Designing an antibody against a RelE/ParE family toxin

A tryptophan, with its broad aromatic ring, stands among aliphatic and charged side chains on a largely helical face of the target, a type II toxin-antitoxin system RelE/ParE family toxin from Prosthecobacter sp.

Target sequence: MPLQAIRSHQSILDLEEIWSYIAQDSELHADRWIIKLNEHMLHLAAHNGLGRPRPELAAGLRSSPLKDYIVFYRSLGETGIEVIRVLHSSRDIRPEFFGG

Starting antibody Fv: VH: EVKLEESGGGLVQAGGSMKLSCVASGFFFGYLSMNWVRQSPEKGLEWVAEIQDKYNGSATHYAESVKGRFSISRDDSRSTVYLQMNNLRAEDTGIYYCTRAFGVVLKTKGYWGQGTSVTVSS VL: DIVLTQSPASLAVSPGQRATISCRPSESVREGTRNYLNWFQQKPGQPPKLLIYAASTLASGVPARFTGSGSGTDFSLNIHPMEEDDIAMYFCQQDYDLPFTFGGGTKLEIK

In silico complex, binder last:
């Protein structure tokens, strides 16, 4: 049974922004990078306790880095994860990014 | 170097069936959504069907005017998308374009084939 | 369905001058800071070609004389300076919500 990495609306916007940024240099590299991020999300869905708990940012939130990006997610138990945000590690990450 | 080549169009009688194919080149086909869009002088450009990438379970969506009559499918091992058209009507006449997402994660129809002509006679 | 109203239906512009084409969706196509509004160029006998996505982001290989602007329910495509190679039909298209829809098109000619 495939595990799911469900993407919130805002995380989809994050991924689109990341793609467009990289695609200014190379559309192929942008595609490769998004595929790597998606594969990381599937890995987290299969092992949803791997990420660092981030209760200071939002209840139930976990984070897991992939190079310069951080995937923020919640566990959905046996059904995988919900990806809340994907943000560049250089950003000053605050609770407002996760609660509207 | 993304290239899309449609085939399978032609003349068909109303009530008939036809299957279109589109072969894509380039990388990452299975990670990219595919669409069919048709064009006629009377209606202009009209989205027909979508099939999503493998991360979205290859989910399908259809324009209301073709729902129940048309079926979109994909074979990622052959980098090919198909459109099965049943119970064809005169209003289905047009040039049918295969389109590929501009990039992984995007919905934008970035690449288009040359189109294949479908004429439905009464 | 989101209806995209383009104006004008036809436009003639002298070389070197500015062409402006309007697209007005019947409801907002904006989610957060992203506008799901795209512009396509179609020359006779050819498929549509992507010019601009996300309202204002230029697709690779498209000349900088094409600019897109606007948000929500009001968008513009601007071509400056107008060149003979820009004679074509222009379509806006929304990918915000199903069914995906296109504008009726604007025919751009040399004056």
């Amino acid at each position: 049974m495939p595990l799911q990495a469900i993407r919130s609306h805002q995380s989809i916007l994050d991924l689109e922004e990341i793609w467009s940024y990289i695609a200014q240099d190379s559309e192929l590299h942008a595609d490769r990078w998004i595929i790597k991020l998606n594969e990381h999300m599937l890995h987290l869905a299969a092992h949803n306790g791997l990420g660092r708990p981030r209760p200071e940012l939002a209840a139930g939130l976990r984070s897991s880095p992939l190079k310069d990006y951080i995937v923020f997610y919640r566990s959905l138990g046996e059904t995988g994860i919900e990806v809340i945000r994907v943000l560049h590690s250089s950003r000053d990450i605050r609770p407002e990014f996760f609660g509207g | 170097e993304v290239k899309l080549e449609e085939s399978g169009g032609g003349l068909v009688q109303a009530g008939g069936s036809m299957k279109l194919s589109c072969v894509a080149s380039g990388f990452f086909f299975g990670y990219l959504s595919m669409n069919w869009v048709r064009q006629s002088p009377e209606k202009g450009l009209e989205w027909v069907a979508e099939i999503q990438d493998k991360y979205n379970g290859s989910a399908t969506h259809y324009a209301e005017s073709v729902k129940g009559r048309f079926s979109i499918s994909r074979d990622d091992s052959r980098s090919t998308v198909y459109l099965q058209m049943n119970n064809l009507r005169a209003e289905d006449t047009g040039i049918y374009y295969c389109t590929r997402a501009f990039g992984v994660v995007l919905k934008t129809k970035g690449y288009w084939g040359q189109g294949t002509s479908v004429t439905v006679s009464s | 369905d989101i209806v995209l109203t383009q104006s004008p239906a036809s436009l003639a512009v002298s070389p070197g001058q500015r062409a402006t084409i309007s697209c007005r969706p019947s409801e907002s196509v904006r989610e957060g800071t992203r506008n799901y509004l795209n512009w396509f160029q179609q020359k006779p006998g050819q498929p549509p070609k992507l010019l601009i996505y996300a309202a204002s982001t230029l697709a690779s290989g498209v000349p900088a004389r094409f600019t897109g602007s606007g948000s929500g329910t009001d968008f513009s495509l601007n071509i400056h300076p107008m060149e003979e190679d820009d004679i074509a039909m222009y379509f806006c298209q929304q990918d915000y919500d199903l069914p995906f829809t296109f504008g009726g098109g604007t025919k751009l000619e040399i004056k």

All structures and binding outcomes here are computed, not measured. H: and L: mark the antibody's heavy and light chains, target residues carry no prefix, and numbering runs sequentially along each chain. Each round is compared with the reference, the best design so far, and its replacements are kept only if it outperforms that design.

1. What follows from H:Phe28 to Trp and H:Phe102 to Ile? H:Phe28, in CDR-H1, rests against Leu28, Asp31, Arg32 and Ile35, while H:Phe102, in CDR-H3, touches Trp19 and Glu27. The variant underperforms in silico. The new tryptophan keeps only Ile35, the isoleucine keeps only Trp19, and H:Phe27 leaves Leu28. The original phenyl rings probably fit these surfaces more fully.

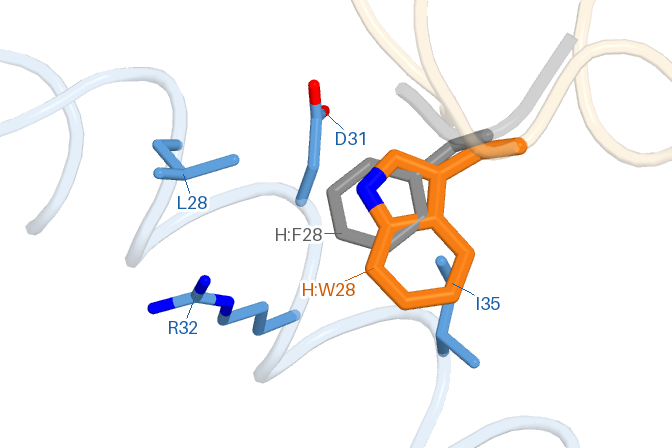
H:Phe28 to Trp beside Leu28, Asp31, Arg32 and Ile35, with the old side chain gray, the new one orange and target residues blue. Here and below, any dashes link polar atoms that lie close in one sampled model; a bond that most other predictions lack is treated as absent in the text.

2. How do H:Val104 to Pro and H:Val105 to Thr fare in CDR-H3? H:Val104 makes a backbone hydrogen bond to Asp31 and touches Ile34 and Ile35; H:Val105 meets Leu15, Glu16, Trp19 and Ile34. The pair underperforms badly in silico, and no reliable binding arrangement emerges. Proline lacks a backbone NH and restricts the loop, which may disrupt the Asp31 bond.

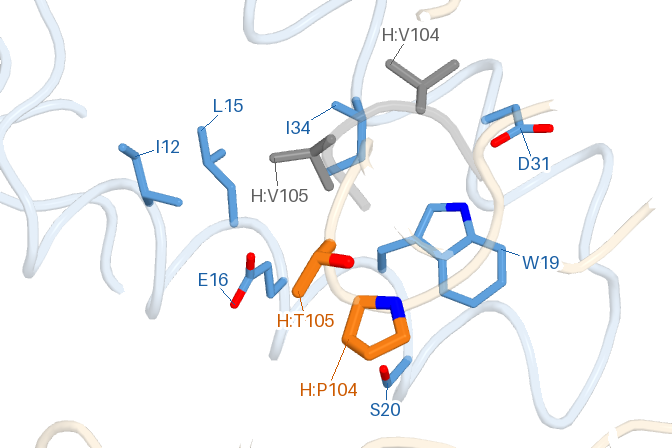
H:Val104 to Pro and H:Val105 to Thr, overlaid on the reference pose near Leu15, Trp19, Asp31 and Ile34.

3. What about H:Phe28 to Met with L:Ser60 to Thr? The phenylalanine spans Leu28, Asp31, Arg32 and Ile35, and the CDR-L2 serine hydrogen-bonds to Glu27. In silico, this design underperforms by a wide margin. Threonine preserves the bond, but both the methionine and H:Phe27 miss Leu28. A flexible chain may replace a flat ring poorly, though threonine could also contribute.

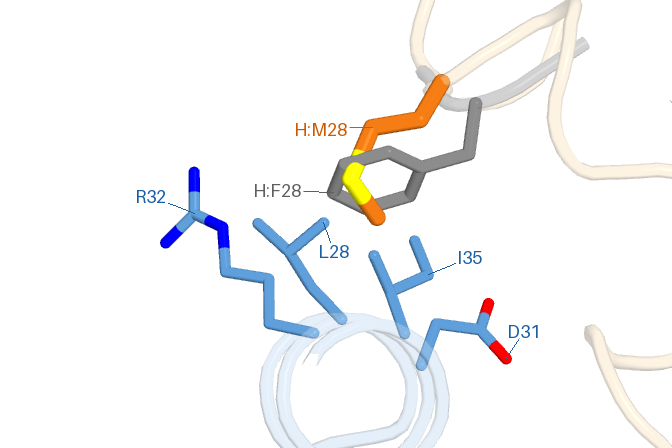
H:Phe28 to Met beside Leu28, Asp31, Arg32 and Ile35.

4. What happens with H:Leu106 to Lys and L:Tyr36 to Asn? The leucine lies against Glu16 and Trp19, and the CDR-L1 tyrosine touches and hydrogen-bonds to Glu16. The result underperforms heavily in silico. Lysine retains only Trp19, asparagine makes no lasting contact, and L:Arg34 stops packing against Glu16. Stripping contacts from Glu16 is a likely cause, and the added positive charge forms no compensating salt bridge.

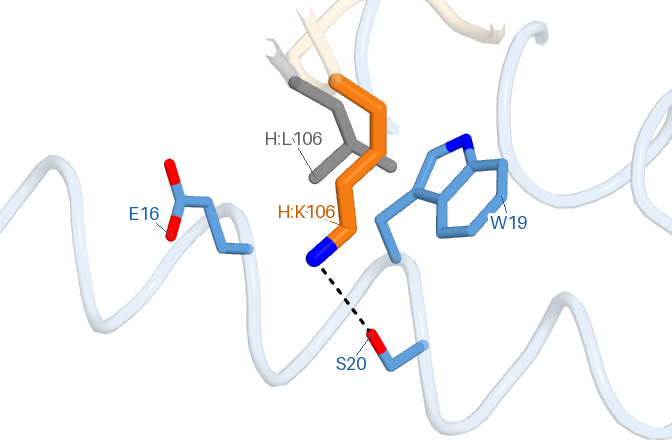
H:Leu106 to Lys near Glu16, Trp19 and Ser20.

5. Where do H:Phe28 to Met, H:Tyr31 to Pro, L:Tyr53 to Val and L:Ser60 to Ala lead? The heavy-chain rings share Ile35, framework residue L:Tyr53 touches Trp19 and bonds to Ser20, and L:Ser60 bonds to Glu27. The combination greatly underperforms in silico, with no dependable placement on the target. Losing three rings and both hydrogen-bonding hydroxyls together may remove too much support.

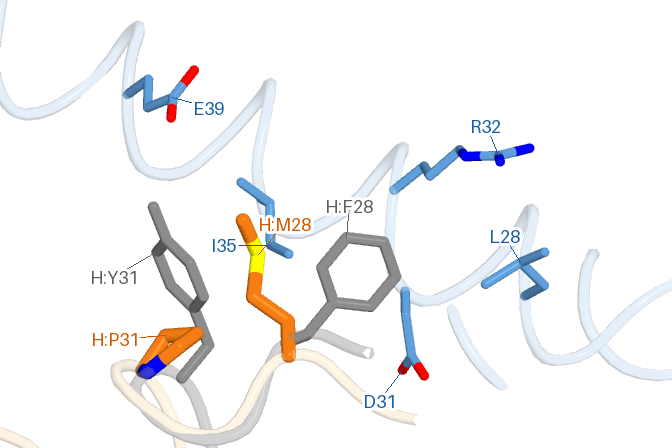
H:Phe28 to Met and H:Tyr31 to Pro, overlaid on the reference pose near Leu28, Arg32 and Ile35.

6. How does the site respond to H:Tyr31 to Asn, H:Gly103 to Ala, H:Val104 to Ile and L:Glu31 to Gly? The tyrosine touches Ile35 and the valine bonds to Asp31, while the glycine grazes Trp19 and Asp31 and the glutamate grazes His9 and Leu13. This set underperforms sharply in silico. Asparagine keeps Ile35 and alanine reaches Trp19, but isoleucine loses Asp31 altogether. Its extra bulk may displace the backbone, although no replacement is tested alone.

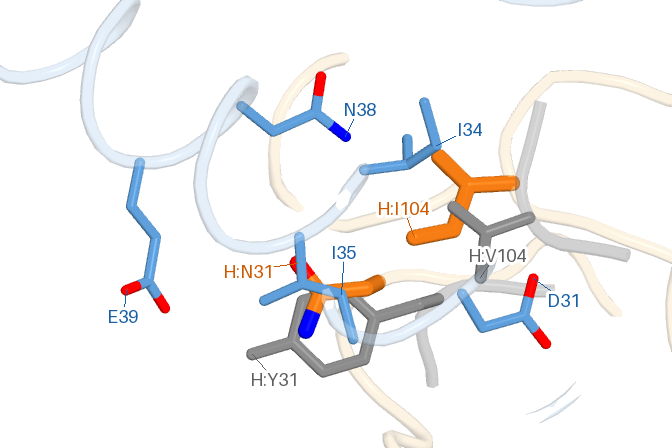
H:Val104 to Ile and H:Tyr31 to Asn near Asp31, Ile34 and Ile35.

7. What comes of H:Phe27 to Tyr, H:Tyr31 to Leu, H:Phe102 to Met and H:Val105 to Tyr? The first two positions touch Leu28 and Ile35 respectively, and the others both meet Trp19. In silico the variant underperforms severely, and its position on the target is uncertain. Tyrosine may be too large for the valine's space between Leu15, Trp19 and Ile34.

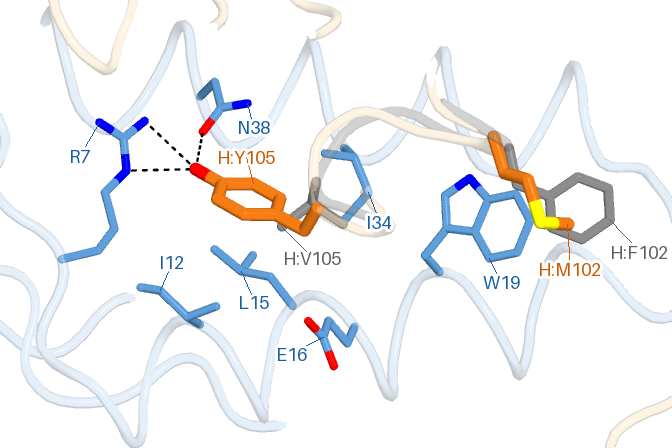
H:Val105 to Tyr and H:Phe102 to Met near Leu15, Trp19 and Ile34.

8. What do H:Val104 to Ser and L:Tyr36 to Val do? The original residues hydrogen-bond to Asp31 and Glu16 respectively, and H:Val104 also covers Ile34 and Ile35. Together they underperform markedly in silico. The antibody shifts: serine bonds to Asn38, H:Arg100 and H:Gly103 take up Asp31, and the new valine has no stable partner. These new polar links apparently cannot make up for the lost packing.

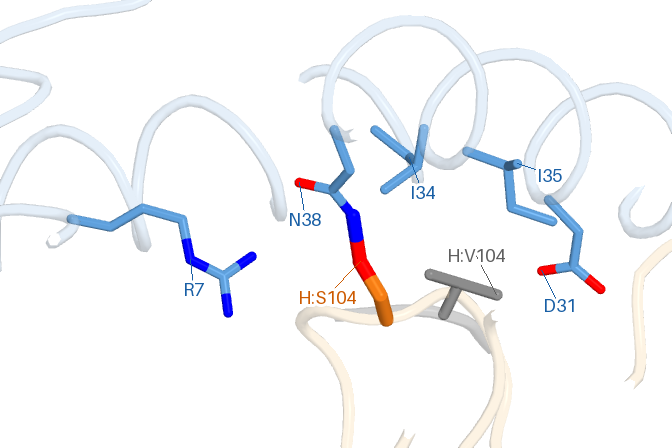
H:Val104 to Ser near Asp31, Ile34, Ile35 and Asn38.

9. What is the effect of H:Phe102 to Tyr and H:Gly103 to Lys? The ring touches Trp19 and Glu27, and the glycine only brushes Trp19 and Asp31. The design underperforms in silico. Lysine gains Trp19 and a salt bridge to Glu27, but tyrosine disengages, H:Val104 loses its Asp31 bond and H:Leu106 leaves Trp19. The salt bridge seems to come at the cost of the loop's fit.

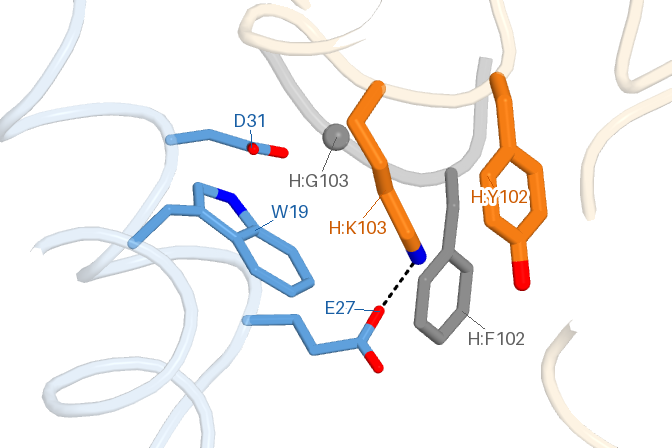
H:Gly103 to Lys and H:Phe102 to Tyr near Trp19, Glu27 and Asp31.

10. How do H:Leu106 to Ile and L:Thr33 to Arg compare? The leucine touches Glu16 and Trp19, while the CDR-L1 threonine has no consistent partner. The pair outperforms in silico and becomes the reference. Isoleucine keeps both contacts; arginine lies against Leu13 and forms salt bridges with Asp14 and Glu17, though it approaches the like-charged Arg85. Either the added charge pairing or a better isoleucine fit could explain the gain.

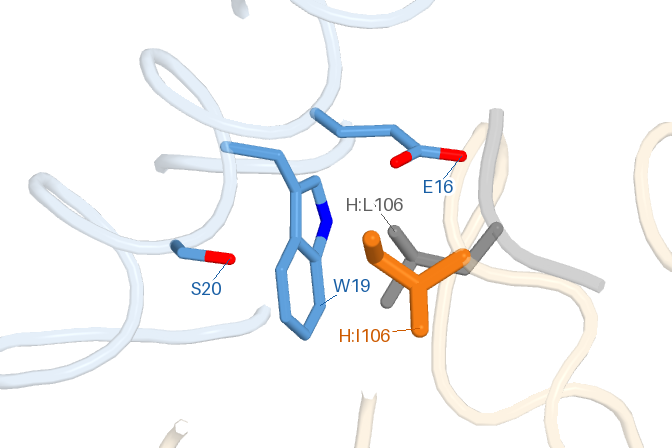
H:Leu106 to Ile near Glu16, Trp19 and Ser20.

11. What results from H:Phe27 to Tyr, H:Gly57 to Asn, H:Gly103 to Ser and L:Glu31 to Arg? H:Phe27 touches Leu28, H:Gly57 in CDR-H2 has no regular contact, H:Gly103 skims Trp19 and Asp31, and L:Glu31 touches His9. The set outperforms in silico, and all four carry forward. Serine now packs against Trp19, while the other three positions keep their contact patterns. H:Tyr55 engages Asn38, Leu42 and the Ile35 backbone, which may outweigh lost contacts with Glu27 and Ser20.

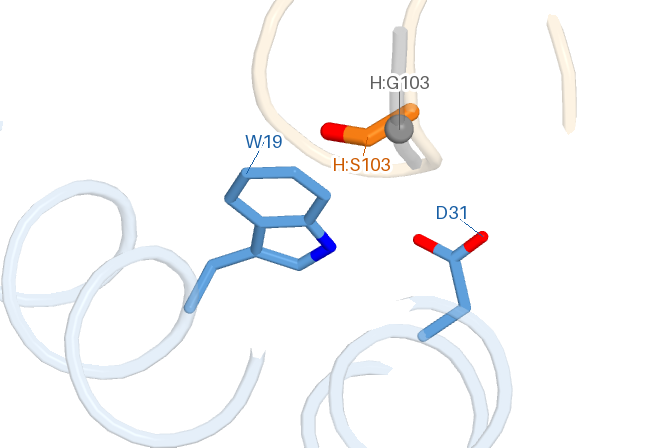
H:Gly103 to Ser near Trp19 and Asp31.

12. What happens after H:Phe102 to Ile and H:Ser103 to Gly? Both reference residues lie against Trp19. In silico, the variant underperforms. Isoleucine still touches the tryptophan, but glycine hardly does, and several hydrogen bonds rearrange, with L:Tyr36 losing one it now makes to His9. Thinner coverage of Trp19 is a plausible reason.

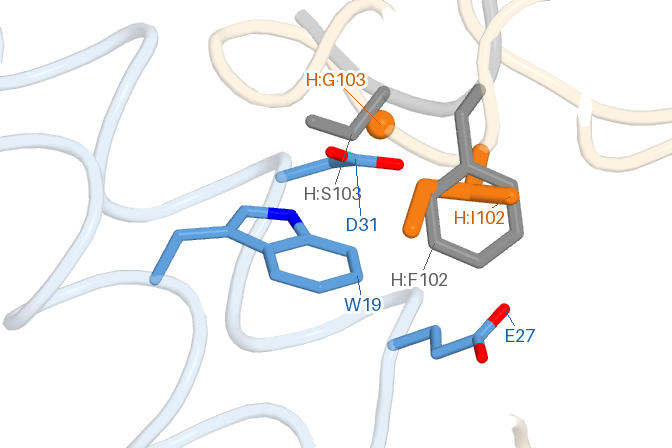
H:Phe102 to Ile and H:Ser103 to Gly near Trp19, Glu27 and Asp31.

13. How does the design take H:Ser103 to Asp and L:Arg34 to Ser? The serine touches Trp19, and the CDR-L1 arginine lies along Leu13 and forms a salt bridge with Glu16. It underperforms drastically in silico, yielding no trustworthy complex. Both replacements make the antibody more negative opposite an acidic surface, probably removing attraction at Glu16 and adding repulsion near Asp31.

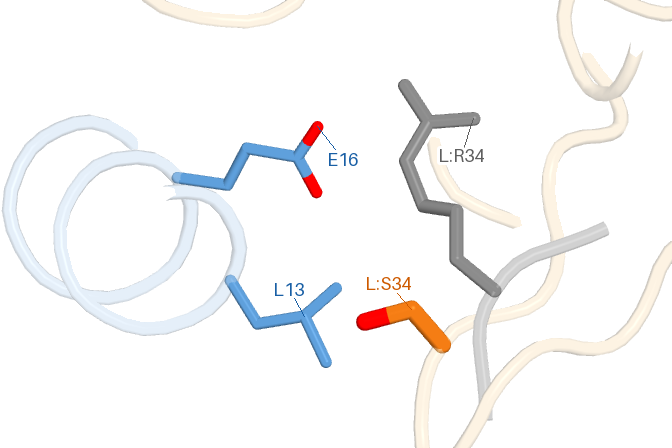
L:Arg34 to Ser near Leu13 and Glu16.

14. What about H:Tyr111 to Asp and L:Arg33 to Thr? The CDR-H3 tyrosine now only grazes Glu27, while the arginine touches Leu13 and pairs with Glu17. This version underperforms in silico. Aspartate finds no partner, threonine just brushes Leu13, and H:Tyr27 leaves Leu28. The missing salt bridge or the new negative charge near Glu27 could be responsible.

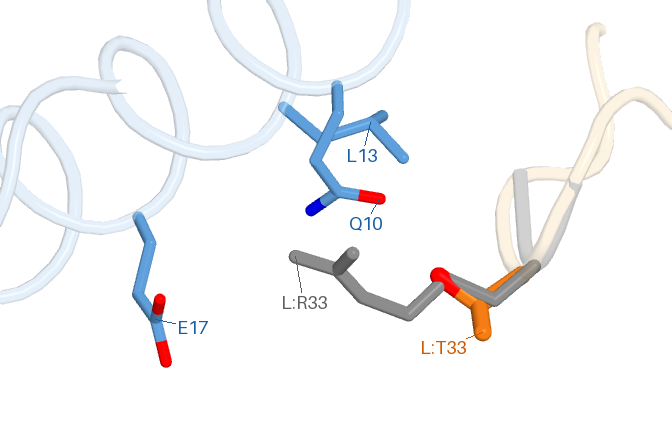
L:Arg33 to Thr near Gln10, Leu13 and Glu17.

15. Where do H:Val105 to Ile and H:Lys109 to Met leave the design? In this reference the valine touches Leu15, Glu16 and Trp19, and the CDR-H3 lysine has no lasting contact. The variant outperforms in silico and takes over as the reference. Isoleucine also reaches Ile34, so its extra carbon likely fills the hydrophobic space better. Methionine stays clear of the target, but an indirect contribution remains possible.

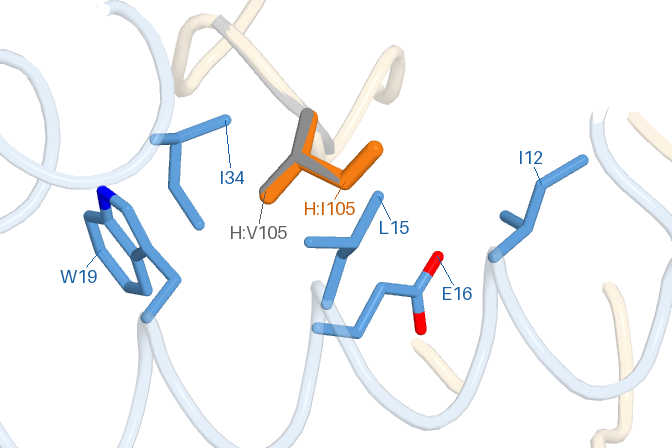
H:Val105 to Ile among Ile12, Leu15, Glu16, Trp19 and Ile34.

16. What follows from L:Arg31 to Glu and L:Arg33 to Thr? The first arginine touches His9, and the second meets Leu13 and Glu17. The variant roughly matches the reference in silico and is not adopted. Glutamate keeps His9, while threonine loses the salt bridge and most of the Leu13 contact. These arginines thus appear dispensable as a pair, casting doubt on the salt bridge as the explanation in rounds 10 and 14.

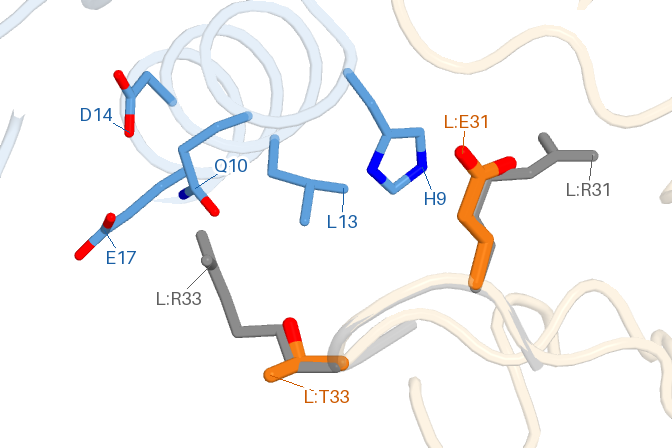
L:Arg33 to Thr and L:Arg31 to Glu near His9, Leu13 and Glu17.

17. How do H:Ile105 to Leu and L:Arg31 to Tyr fare? The isoleucine contacts Leu15, Glu16, Trp19 and Ile34, and the arginine contacts His9. In silico the pair underperforms by a long way. Tyrosine keeps His9, but leucine loses Trp19 and Ile34, and H:Ile106 leaves Glu16. Leucine is the same size as isoleucine but branches farther from the backbone, suggesting that shape matters here.

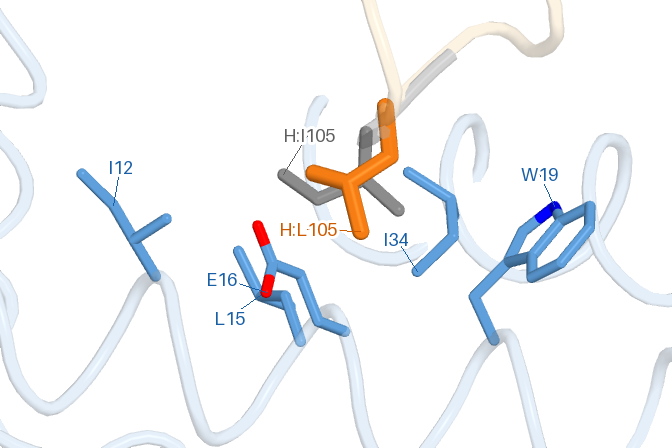
H:Ile105 to Leu among Leu15, Glu16, Trp19 and Ile34.

18. What comes of H:Tyr55 to Leu, H:Ile105 to Thr, L:Arg31 to Tyr and L:Arg33 to Thr? H:Tyr55 covers Asn38 and Leu42, H:Ile105 sits between Leu15, Glu16, Trp19 and Ile34, and the arginines reach His9, Leu13 and Glu17. The design underperforms in silico, though less steeply than in round 17. Only L:Thr33 sheds its predecessor's contacts, so contacts explain little. H:Thr105 branches like isoleucine, which may preserve the fit while placing a hydroxyl in nonpolar surroundings.

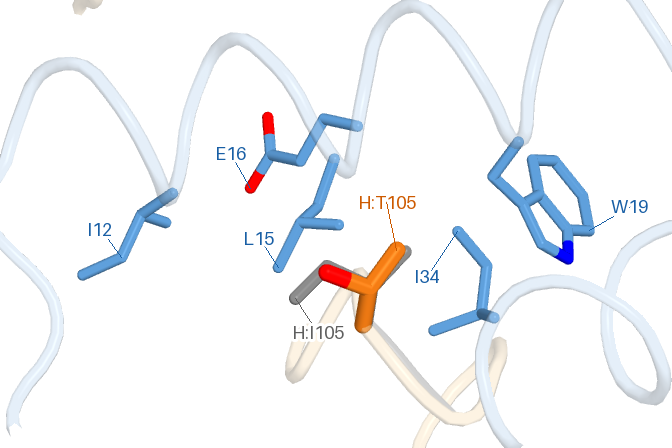
H:Ile105 to Thr among Leu15, Glu16, Trp19 and Ile34.

The best design overall comes from round 15 and also carries the replacements from rounds 10 and 11. It far outperforms the starting antibody in silico, and its interface is predicted with confidence.

Final sequence: VH: EVKLEESGGGLVQAGGSMKLSCVASGYFFGYLSMNWVRQSPEKGLEWVAEIQDKYNNSATHYAESVKGRFSISRDDSRSTVYLQMNNLRAEDTGIYYCTRAFSVIIKTMGYWGQGTSVTVSS VL: DIVLTQSPASLAVSPGQRATISCRPSESVRRGRRNYLNWFQQKPGQPPKLLIYAASTLASGVPARFTGSGSGTDFSLNIHPMEEDDIAMYFCQQDYDLPFTFGGGTKLEIK

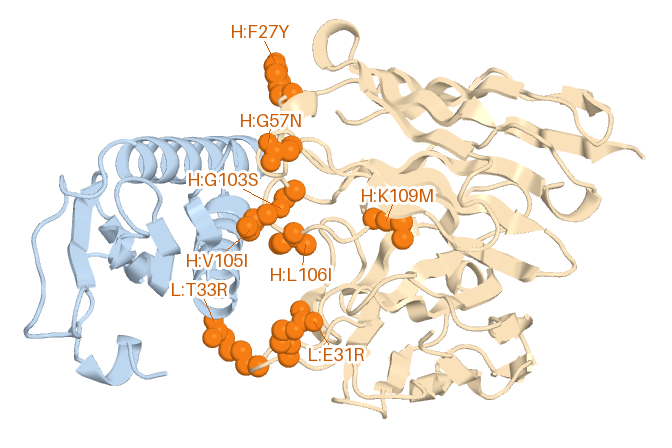
The final complex, with the target pale blue, the antibody pale orange and side chains that differ from the start as orange spheres.

What does this target want from a binder? Because replacements come in groups, individual preferences remain inferences. The predictions favor a closely fitted CDR-H3 around Trp19 and Ile34: phenylalanine at H:102, a small serine at H:103, valine at H:104 with its backbone bond to Asp31, and isoleucines at H:105 and H:106. Beside it, they favor aromatic residues over Leu28 and Ile35, particularly H:Phe28, with H:Tyr55 extending toward Asn38 and Leu42. On the light chain, they favor keeping L:Arg34 against Glu16 and the long, hydrogen-bonding L:Tyr36, while the arginines at L:31 and L:33 seem optional.

The predictions disfavor proline or a change of size at H:104, leucine or a bulky ring at H:105, and lysine or aspartate at H:103. They also argue against trading packing around Trp19 for a new salt bridge.